Biochemist: What surface does the binder cover on this cyclophilin-like fold protein from Enterococcus casseliflavus?

The target sequence: MVITVGQQDFIAKFYENEASKHLINQMPFTLTMSDLNNNEKYYRFSENLPEMTTERPEIIHEGEIMSWNSHTLVLFYQTFTNPYGGYSRIGVIEDPAGLREAMGEEDVEVVFSLENTRE

The starting minibinder, 64 residues long: SDDLDNLSLEQIQALMRIVKRQMKIYRAQIAEDPDDRFFQDRLDFLEDFHQDLLRAEAEREQQQ

Modelled complex:
Amino acid sequence: MVITVGQQDFIAKFYENEASKHLINQMPFTLTMSDLNNNEKYYRFSENLPEMTTERPEIIHEGEIMSWNSHTLVLFYQTFTNPYGGYSRIGVIEDPAGLREAMGEEDVEVVFSLENTRE
Amino acid sequence: SDDLDNLSLEQIQALMRIVKRQMKIYRAQIAEDPDDRFFQDRLDFLEDFHQDLLRAEAEREQQQ
């Protein structure tokens, strides 16, 4: 999968679970994502993703992709000590170099698409 | 959490400053849209974590 932010592409791996399959089946799609805490961009769906078991990771790493309580897709662009539960793992950006700079401080359009030749 | 057990007093205090700043941001968002449960639910996690940090700080200071 490819995640495009501005003019920069990031290769992502999505895990095998119901919420990830749901998102993959809708690709390509574009979300306008909002910034929170200078470490994440998020998008709140009007209708829930398939429900998944949630966890409270102690450390979240730059490039991780999660859902929050089945309502919200989250892209993390910094590594930090996480105070929040309610996350489920969706995927990960394999090489997040340049991701923080691409995300910026404001709302950003993020394109989620299938790879034509790399899967 | 188990992660706090490995942190120094200075690291705990740095986390506490970050958490307090985030709580301030969330409270401002809640004031602008009181019906938005997204920020309220996340604030609840922050308040619990802040209490964990306060306990960890007290334990470190008590051992000095």

Structural biologist: It covers strand residues, including the target's Leu36, Glu40, Tyr42, Arg44 and Trp68, and neighboring loops, notably the stretch from Thr81 to Gly86. Both binder helices meet the target's Tyr84. Every structure and outcome here is computed, with no experimental test.

Biochemist: The first step makes Gln22Leu+Leu46Phe+Phe49Asp in the binder. What happens?

Structural biologist: Computed binding drops sharply, and no reliable complex emerges. Leucine cannot reproduce Gln22's hydrogen bond from the first helix to the target's Tyr84. On the second helix, Leu46 and Phe49 lie against the target's Pro83, a nonpolar ring that probably suits aspartate poorly.

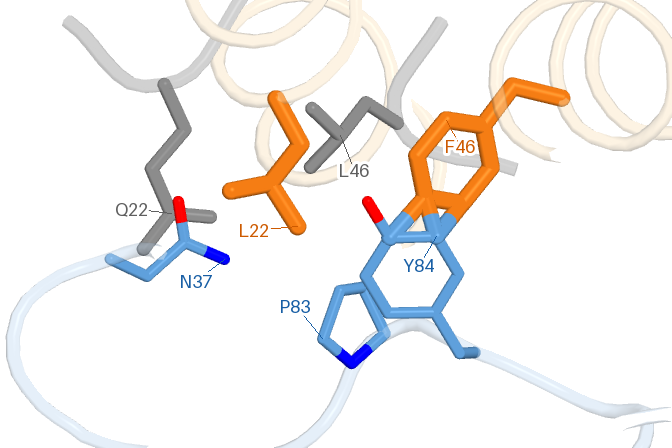
Gln22Leu and Leu46Phe near target Asn37, Pro83 and Tyr84, with old side chains gray, new ones orange and target residues blue. Only one of the repeated predictions is pictured each time, with dashes for its possible hydrogen bonds; the text goes by what most predictions agree on, which may be fewer bonds.

Biochemist: And Phe38Trp+Arg42Met+Leu46Tyr?

Structural biologist: It ranks far below the starting design, its placement uncertain. On the second helix, Phe38 nestles among the target's Leu36, Tyr42, Arg44, Trp68 and Thr72, where tryptophan may be too bulky. Methionine cannot supply Arg42's salt bridge to target Glu40 or its hydrogen bond to Tyr87.

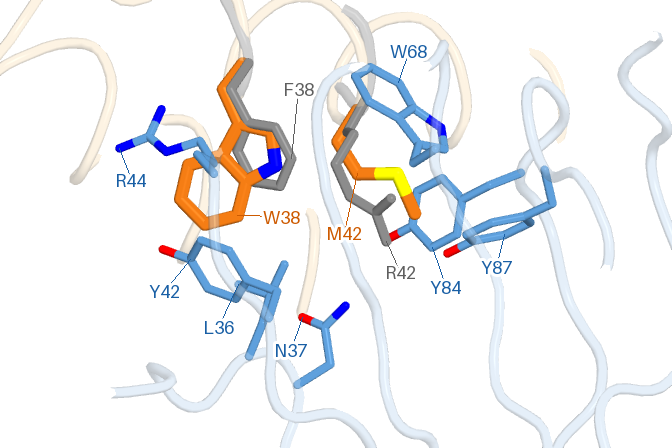
Phe38Trp and Arg42Met, overlaid on the earlier pose near target Tyr42, Trp68 and Tyr87.

Biochemist: What about Asp2Tyr+Phe39Val+Arg42Tyr?

Structural biologist: Computed binding falls steeply, without a dependable pose. Removing the charge of the binder's loop residue Asp2 should ease repulsion from target Glu58, and Phe39 only grazes the target's Leu36 and Tyr42. Losing Arg42's charge is the likelier cost.

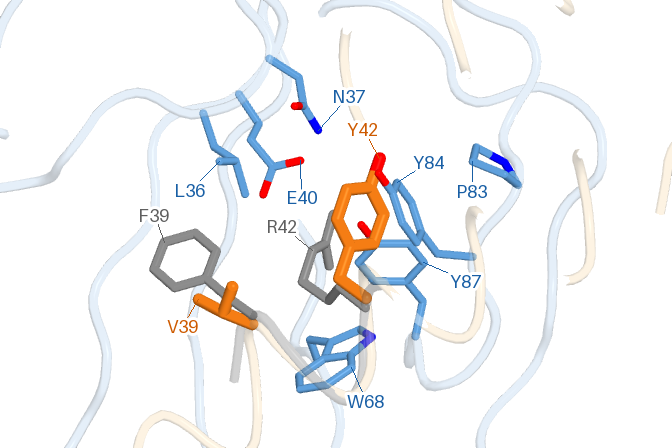
Arg42Tyr and Phe39Val, overlaid on the earlier pose near target Leu36, Glu40 and Tyr87.

Biochemist: How does Leu15Phe+Tyr26Leu+Asp41Thr fare?

Structural biologist: It ranks much lower and cannot be placed reliably. Tyr26, on the first helix, hydrogen-bonds to the target's Asn37 and Tyr84, which a leucine side chain cannot do. Leu15 and Asp41 touch target Thr81 and Trp68 respectively, so their replacements may also contribute.

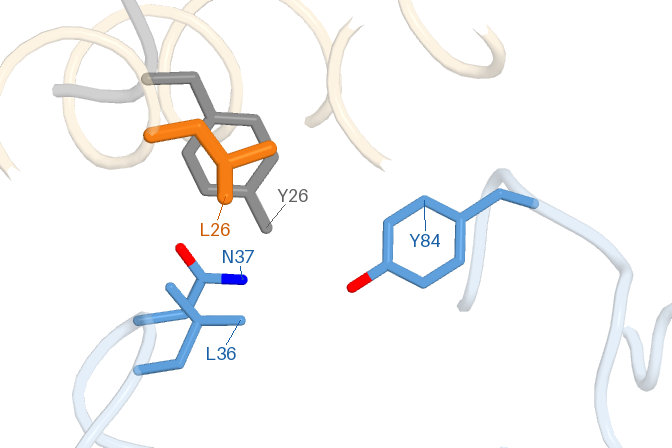
Tyr26Leu beside target Leu36, Asn37 and Tyr84.

Biochemist: What does Asp2His+Gln22Ser+Leu46Ile do?

Structural biologist: Computed binding goes down heavily, leaving the pose unresolved. Serine may be too short to reach the target's Tyr84 as Gln22 does. Isoleucine branches closer to the backbone than Leu46 and may fit target Pro83 and Tyr84 differently.

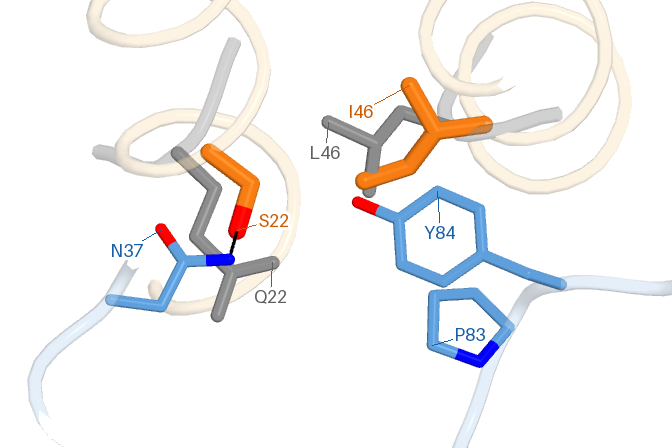
Leu46Ile and Gln22Ser near target Asn37, Pro83 and Tyr84.

Biochemist: And Asp3Met+Gln22Ser+Phe45Asn?

Structural biologist: This ranks far lower, with no trustworthy complex. Besides shortening Gln22 and removing Asp3's charge near target Glu58, it takes away the second-helix ring that covers the target's Tyr84 and Gly85. Small, polar asparagine probably covers that patch poorly.

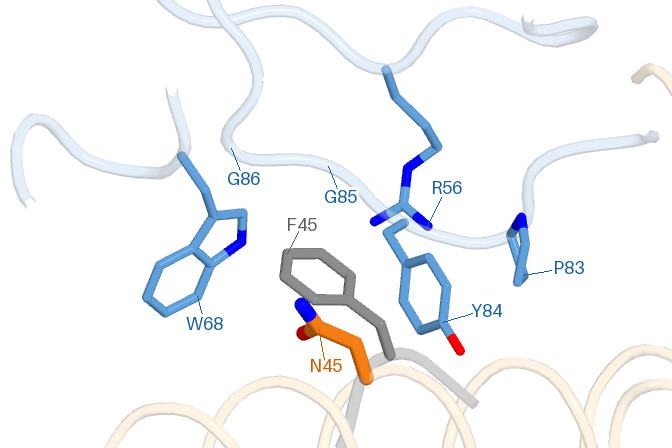
Phe45Asn near target Tyr84 and Gly85.

Biochemist: What comes of Phe39Leu+Leu46Arg+Phe49Gln?

Structural biologist: A large drop in computed binding, and an uncertain pose. Both binder side chains against the target's Pro83 become charged or polar, which plausibly weakens the hydrophobic contact there.

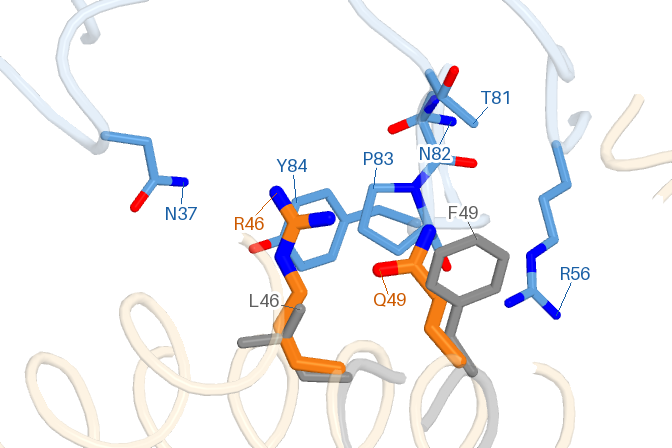
Leu46Arg and Phe49Gln, overlaid on the earlier pose near target Pro83 and Tyr84.

Biochemist: How about Asp3Ile+Asp36Glu+Asp41Lys?

Structural biologist: It ranks far lower and finds no clear position. The binder's loop residue Asp36 forms a salt bridge with target Arg44, and glutamate keeps the charge but changes the reach. Lysine reverses Asp41's charge beside target Trp68. Either could outweigh any relief near target Glu58.

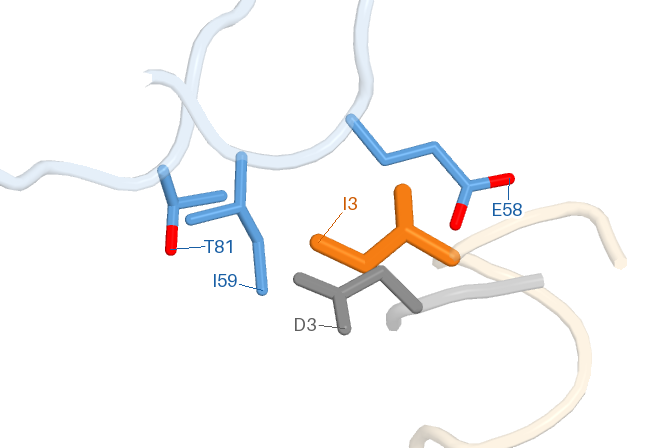
Asp3Ile near target Glu58, Ile59 and Thr81.

Biochemist: And Asp2Phe+Gln22Asn+Phe45Gln?

Structural biologist: Computed binding goes down, though less drastically, and the pose is unreliable. The amide at binder position 22 shortens and the ring at 45 gives way to a polar side chain, so both may engage the target's Tyr84 less well.

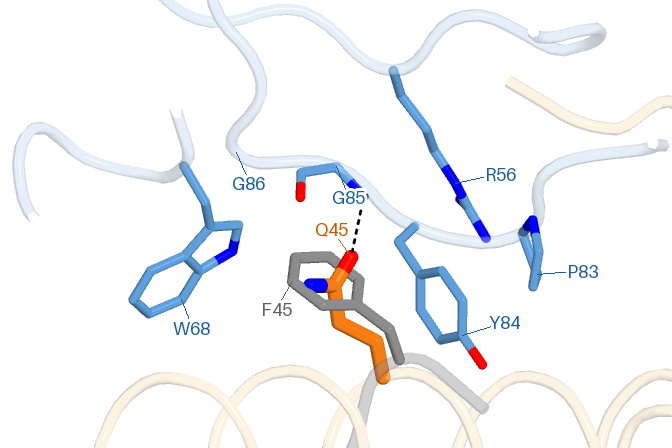
Phe45Gln near target Tyr84 and Gly85.

Biochemist: What follows from Asp2Glu+Phe38Val+Arg42Ala?

Structural biologist: The design ranks much lower, without a credible complex. Glutamate keeps the negative charge near target Glu58, while both Phe38 and Arg42 shrink. That probably uncovers the target's Trp68, and alanine cannot pair with its Glu40.

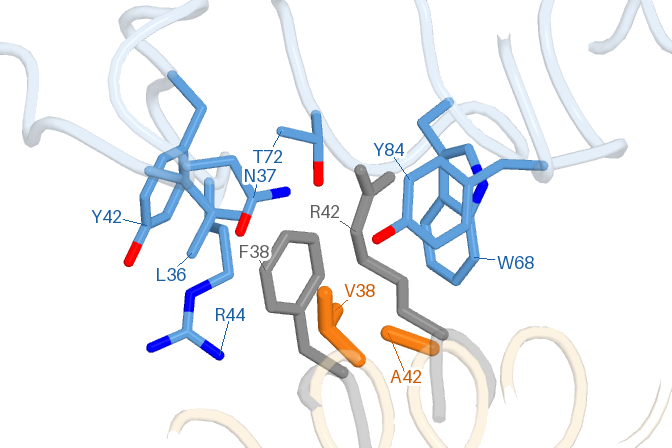
Phe38Val and Arg42Ala, overlaid on the earlier pose near target Tyr42, Trp68 and Tyr84.

Biochemist: And Asp2Gln+Phe39Tyr+Leu46Val?

Structural biologist: Computed binding plunges, and the placement is doubtful. Valine may fall short of the target's Pro83 and Tyr84, which Leu46 reaches. Phe39's faint contacts say little about the effect of adding a hydroxyl.

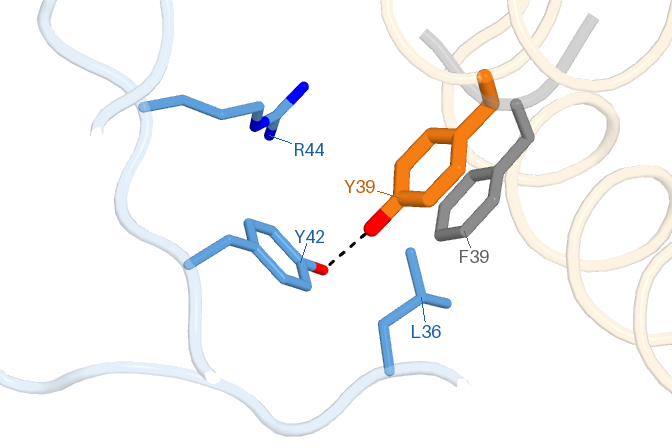
Phe39Tyr near target Leu36, Tyr42 and Arg44.

Biochemist: What does Asp2Val+Leu7Tyr+Glu47Gln give?

Structural biologist: Computed binding goes up, and this becomes the running best. Where Asp2 sat near the like-charged target Glu58, Val2 rests against target Thr81. Tyr7, also in a loop, hydrogen-bonds to that threonine, whereas Leu7 had no lasting contact. Position 47 stays off the interface. Threonine's methyl and hydroxyl suit nonpolar and polar partners alike, which may explain the gain, but no mutation is isolated.

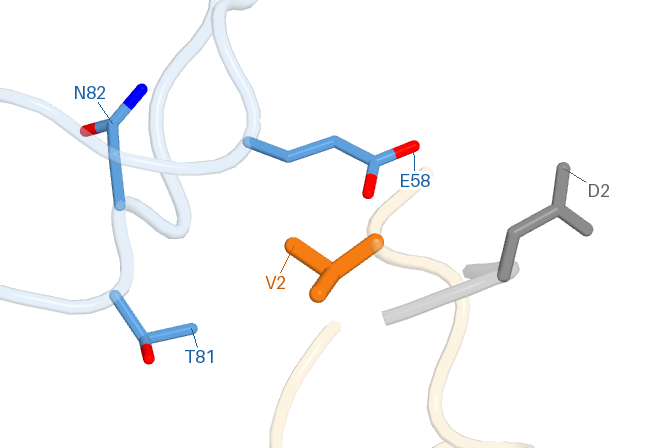
Asp2Val near target Glu58, Thr81 and Asn82, with the old binder overlaid on the new pose.

Biochemist: On that background, what about Asp3Ser+Phe38Ala+Arg42Phe?

Structural biologist: It ranks far below the running best, with no settled pose. Asp3 now only brushes target Glu58, so the likelier causes are the space left by Phe38's ring and the loss of Arg42's bonds to target Glu40 and Tyr87.

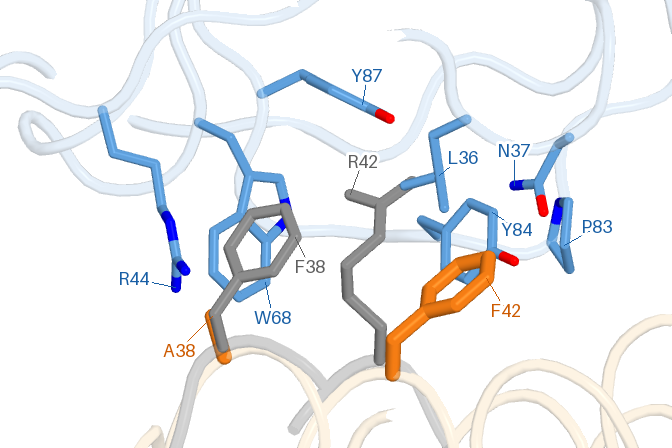
Phe38Ala and Arg42Phe, overlaid on the earlier pose near target Arg44, Trp68 and Tyr87.

Biochemist: And Leu15Phe+Gln22Arg+Phe45Tyr?

Structural biologist: Computed binding declines sharply, and the complex is uncertain. Each side chain grows, so crowding is possible: position 15 against the target's Thr81, 22 against its Asn37 and Tyr84, and 45 against its Tyr84 and Gly85.

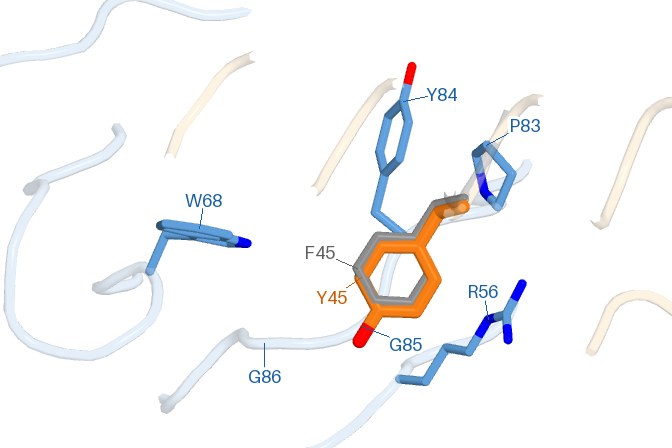
Phe45Tyr near target Tyr84 and Gly85.

Biochemist: How does Asp36Trp+Phe38Ile+Phe45Thr do?

Structural biologist: It ranks far lower, though a pose is predicted. The binder's Trp36 gives up the salt bridge and lies against target Tyr42, Arg44 and Thr72. Of Phe38's partners, Ile38 keeps only Trp68, while Thr45 trades target Gly85 for Pro83, retaining Tyr84. Binder Asp33 now pairs with target Arg44, and Phe39 meets target Tyr42. However, the hydrogen bonds from binder Tyr7 to Thr81, and from Gln22 and Tyr26 to Tyr84, disappear. The new contacts apparently cannot compensate.

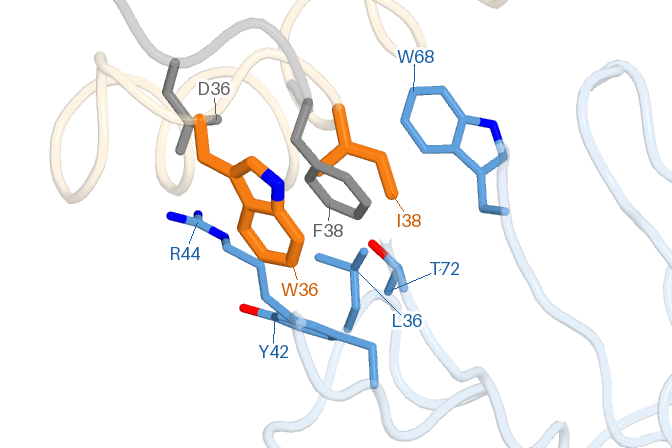
Phe38Ile and Asp36Trp near target Tyr42, Arg44, Trp68 and Thr72.

Biochemist: What about Asp3Arg+Leu15Glu+Arg42Asn?

Structural biologist: Computed binding goes down steeply, with no dependable placement. Arg3 might attract target Glu58, but glutamate puts a charge where Leu15 meets target Thr81, and neutral asparagine cannot replace Arg42's salt bridge.

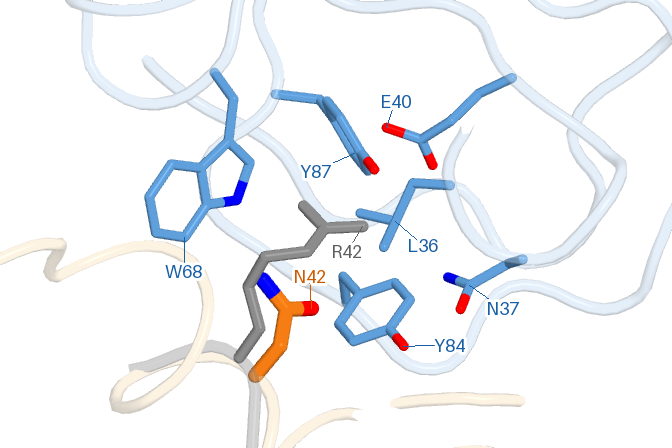
Arg42Asn, overlaid on the earlier pose near target Glu40, Trp68 and Tyr87.

Biochemist: And Tyr7Phe+Gln22Asn+Phe45Met?

Structural biologist: It ranks lower, though not drastically. Without the hydroxyl, the binder's Phe7 only skims target Thr81. Asn22 still touches target Asn37 but loses the hydrogen bond to Tyr84, while Met45 keeps contact with target Tyr84 and Gly85. The missing hydrogen bonds are a plausible cause.

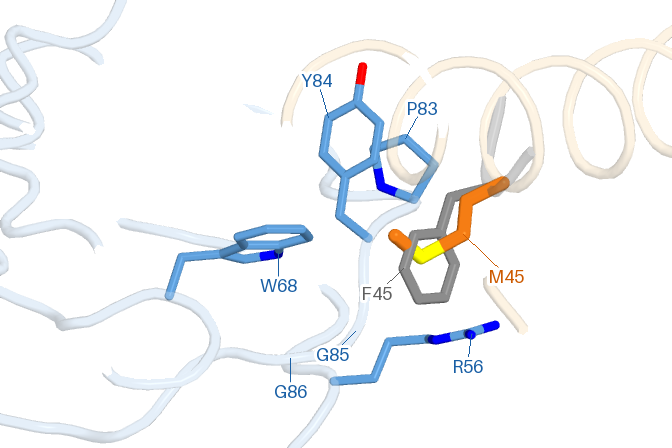
Phe45Met near target Tyr84 and Gly85.

Biochemist: What happens with Ile12Val+Ile25Ser+Gln29Glu?

Structural biologist: Computed binding rises, making this the running best. None of these first-helix positions holds a lasting target contact, before or after. Binder Arg42 gains contact with target Leu36 as Phe38 loses it, and Tyr26 sits less snugly against target Asn37 while keeping its hydrogen bond. These shifts do not clearly explain the gain.

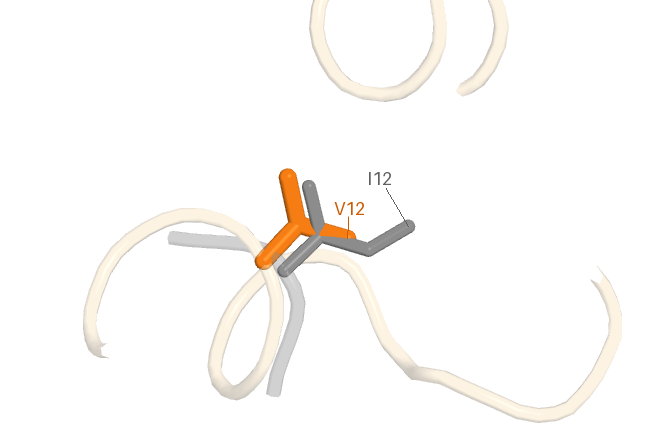
Ile12Val, with no target residue close enough to be drawn.

Biochemist: And Leu15Ile+Phe39Val+Phe49Ser?

Structural biologist: It ranks far beneath the running best, without a reliable pose. Serine removes the ring that covers the target's Pro83, a likely cost. Reshaping Leu15 beside target Thr81 or shrinking the peripheral Phe39 could add to it.

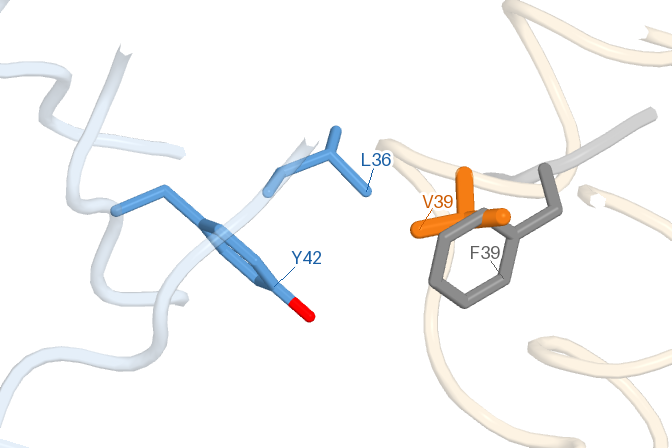
Phe39Val near target Leu36 and Tyr42.

Biochemist: Which design comes out best overall?

Structural biologist: The one carrying Asp2Val+Leu7Tyr+Glu47Gln and Ile12Val+Ile25Ser+Gln29Glu. It ranks far above the start, and its interface is predicted with confidence.

Its sequence: SVDLDNYSLEQVQALMRIVKRQMKSYRAEIAEDPDDRFFQDRLDFLQDFHQDLLRAEAEREQQQ

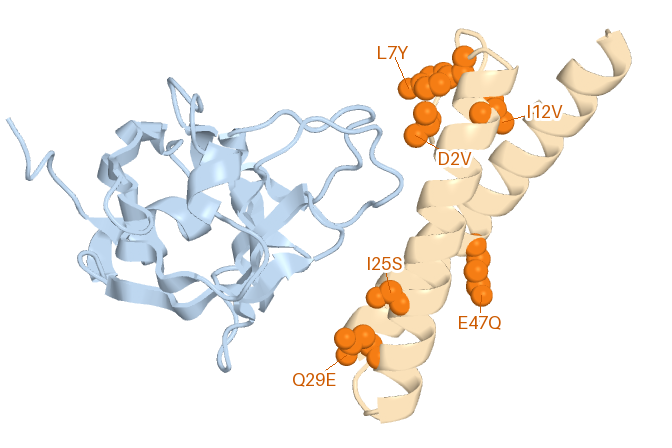
The whole final complex, target pale blue and binder pale orange, with side chains that differ from the start as orange spheres.

Biochemist: So what does this target want from a binder?

Structural biologist: The predictions favor keeping the central contacts and adding to the edge, though the mutations come in groups, so individual roles are inferred. On the binder, they favor phenylalanine at 38 among the target's Tyr42, Arg44, Trp68 and Thr72, arginine at 42 for its Glu40 and Tyr87, and aspartate at 36 for its Arg44. The target's Pro83 to Gly85 stretch suits nonpolar cover from Phe45, Leu46 and Phe49, with Gln22 and Tyr26 hydrogen-bonding to its Tyr84. Around target Thr81, the favored arrangement is nonpolar Val2 and Leu15 with the hydroxyl-bearing Tyr7.

The predictions argue against removing Arg42's charge, resizing Phe38, making the cover over target Pro83 polar, or giving up the hydrogen bonds to target Tyr84. A negative charge near target Glu58 is probably best avoided too.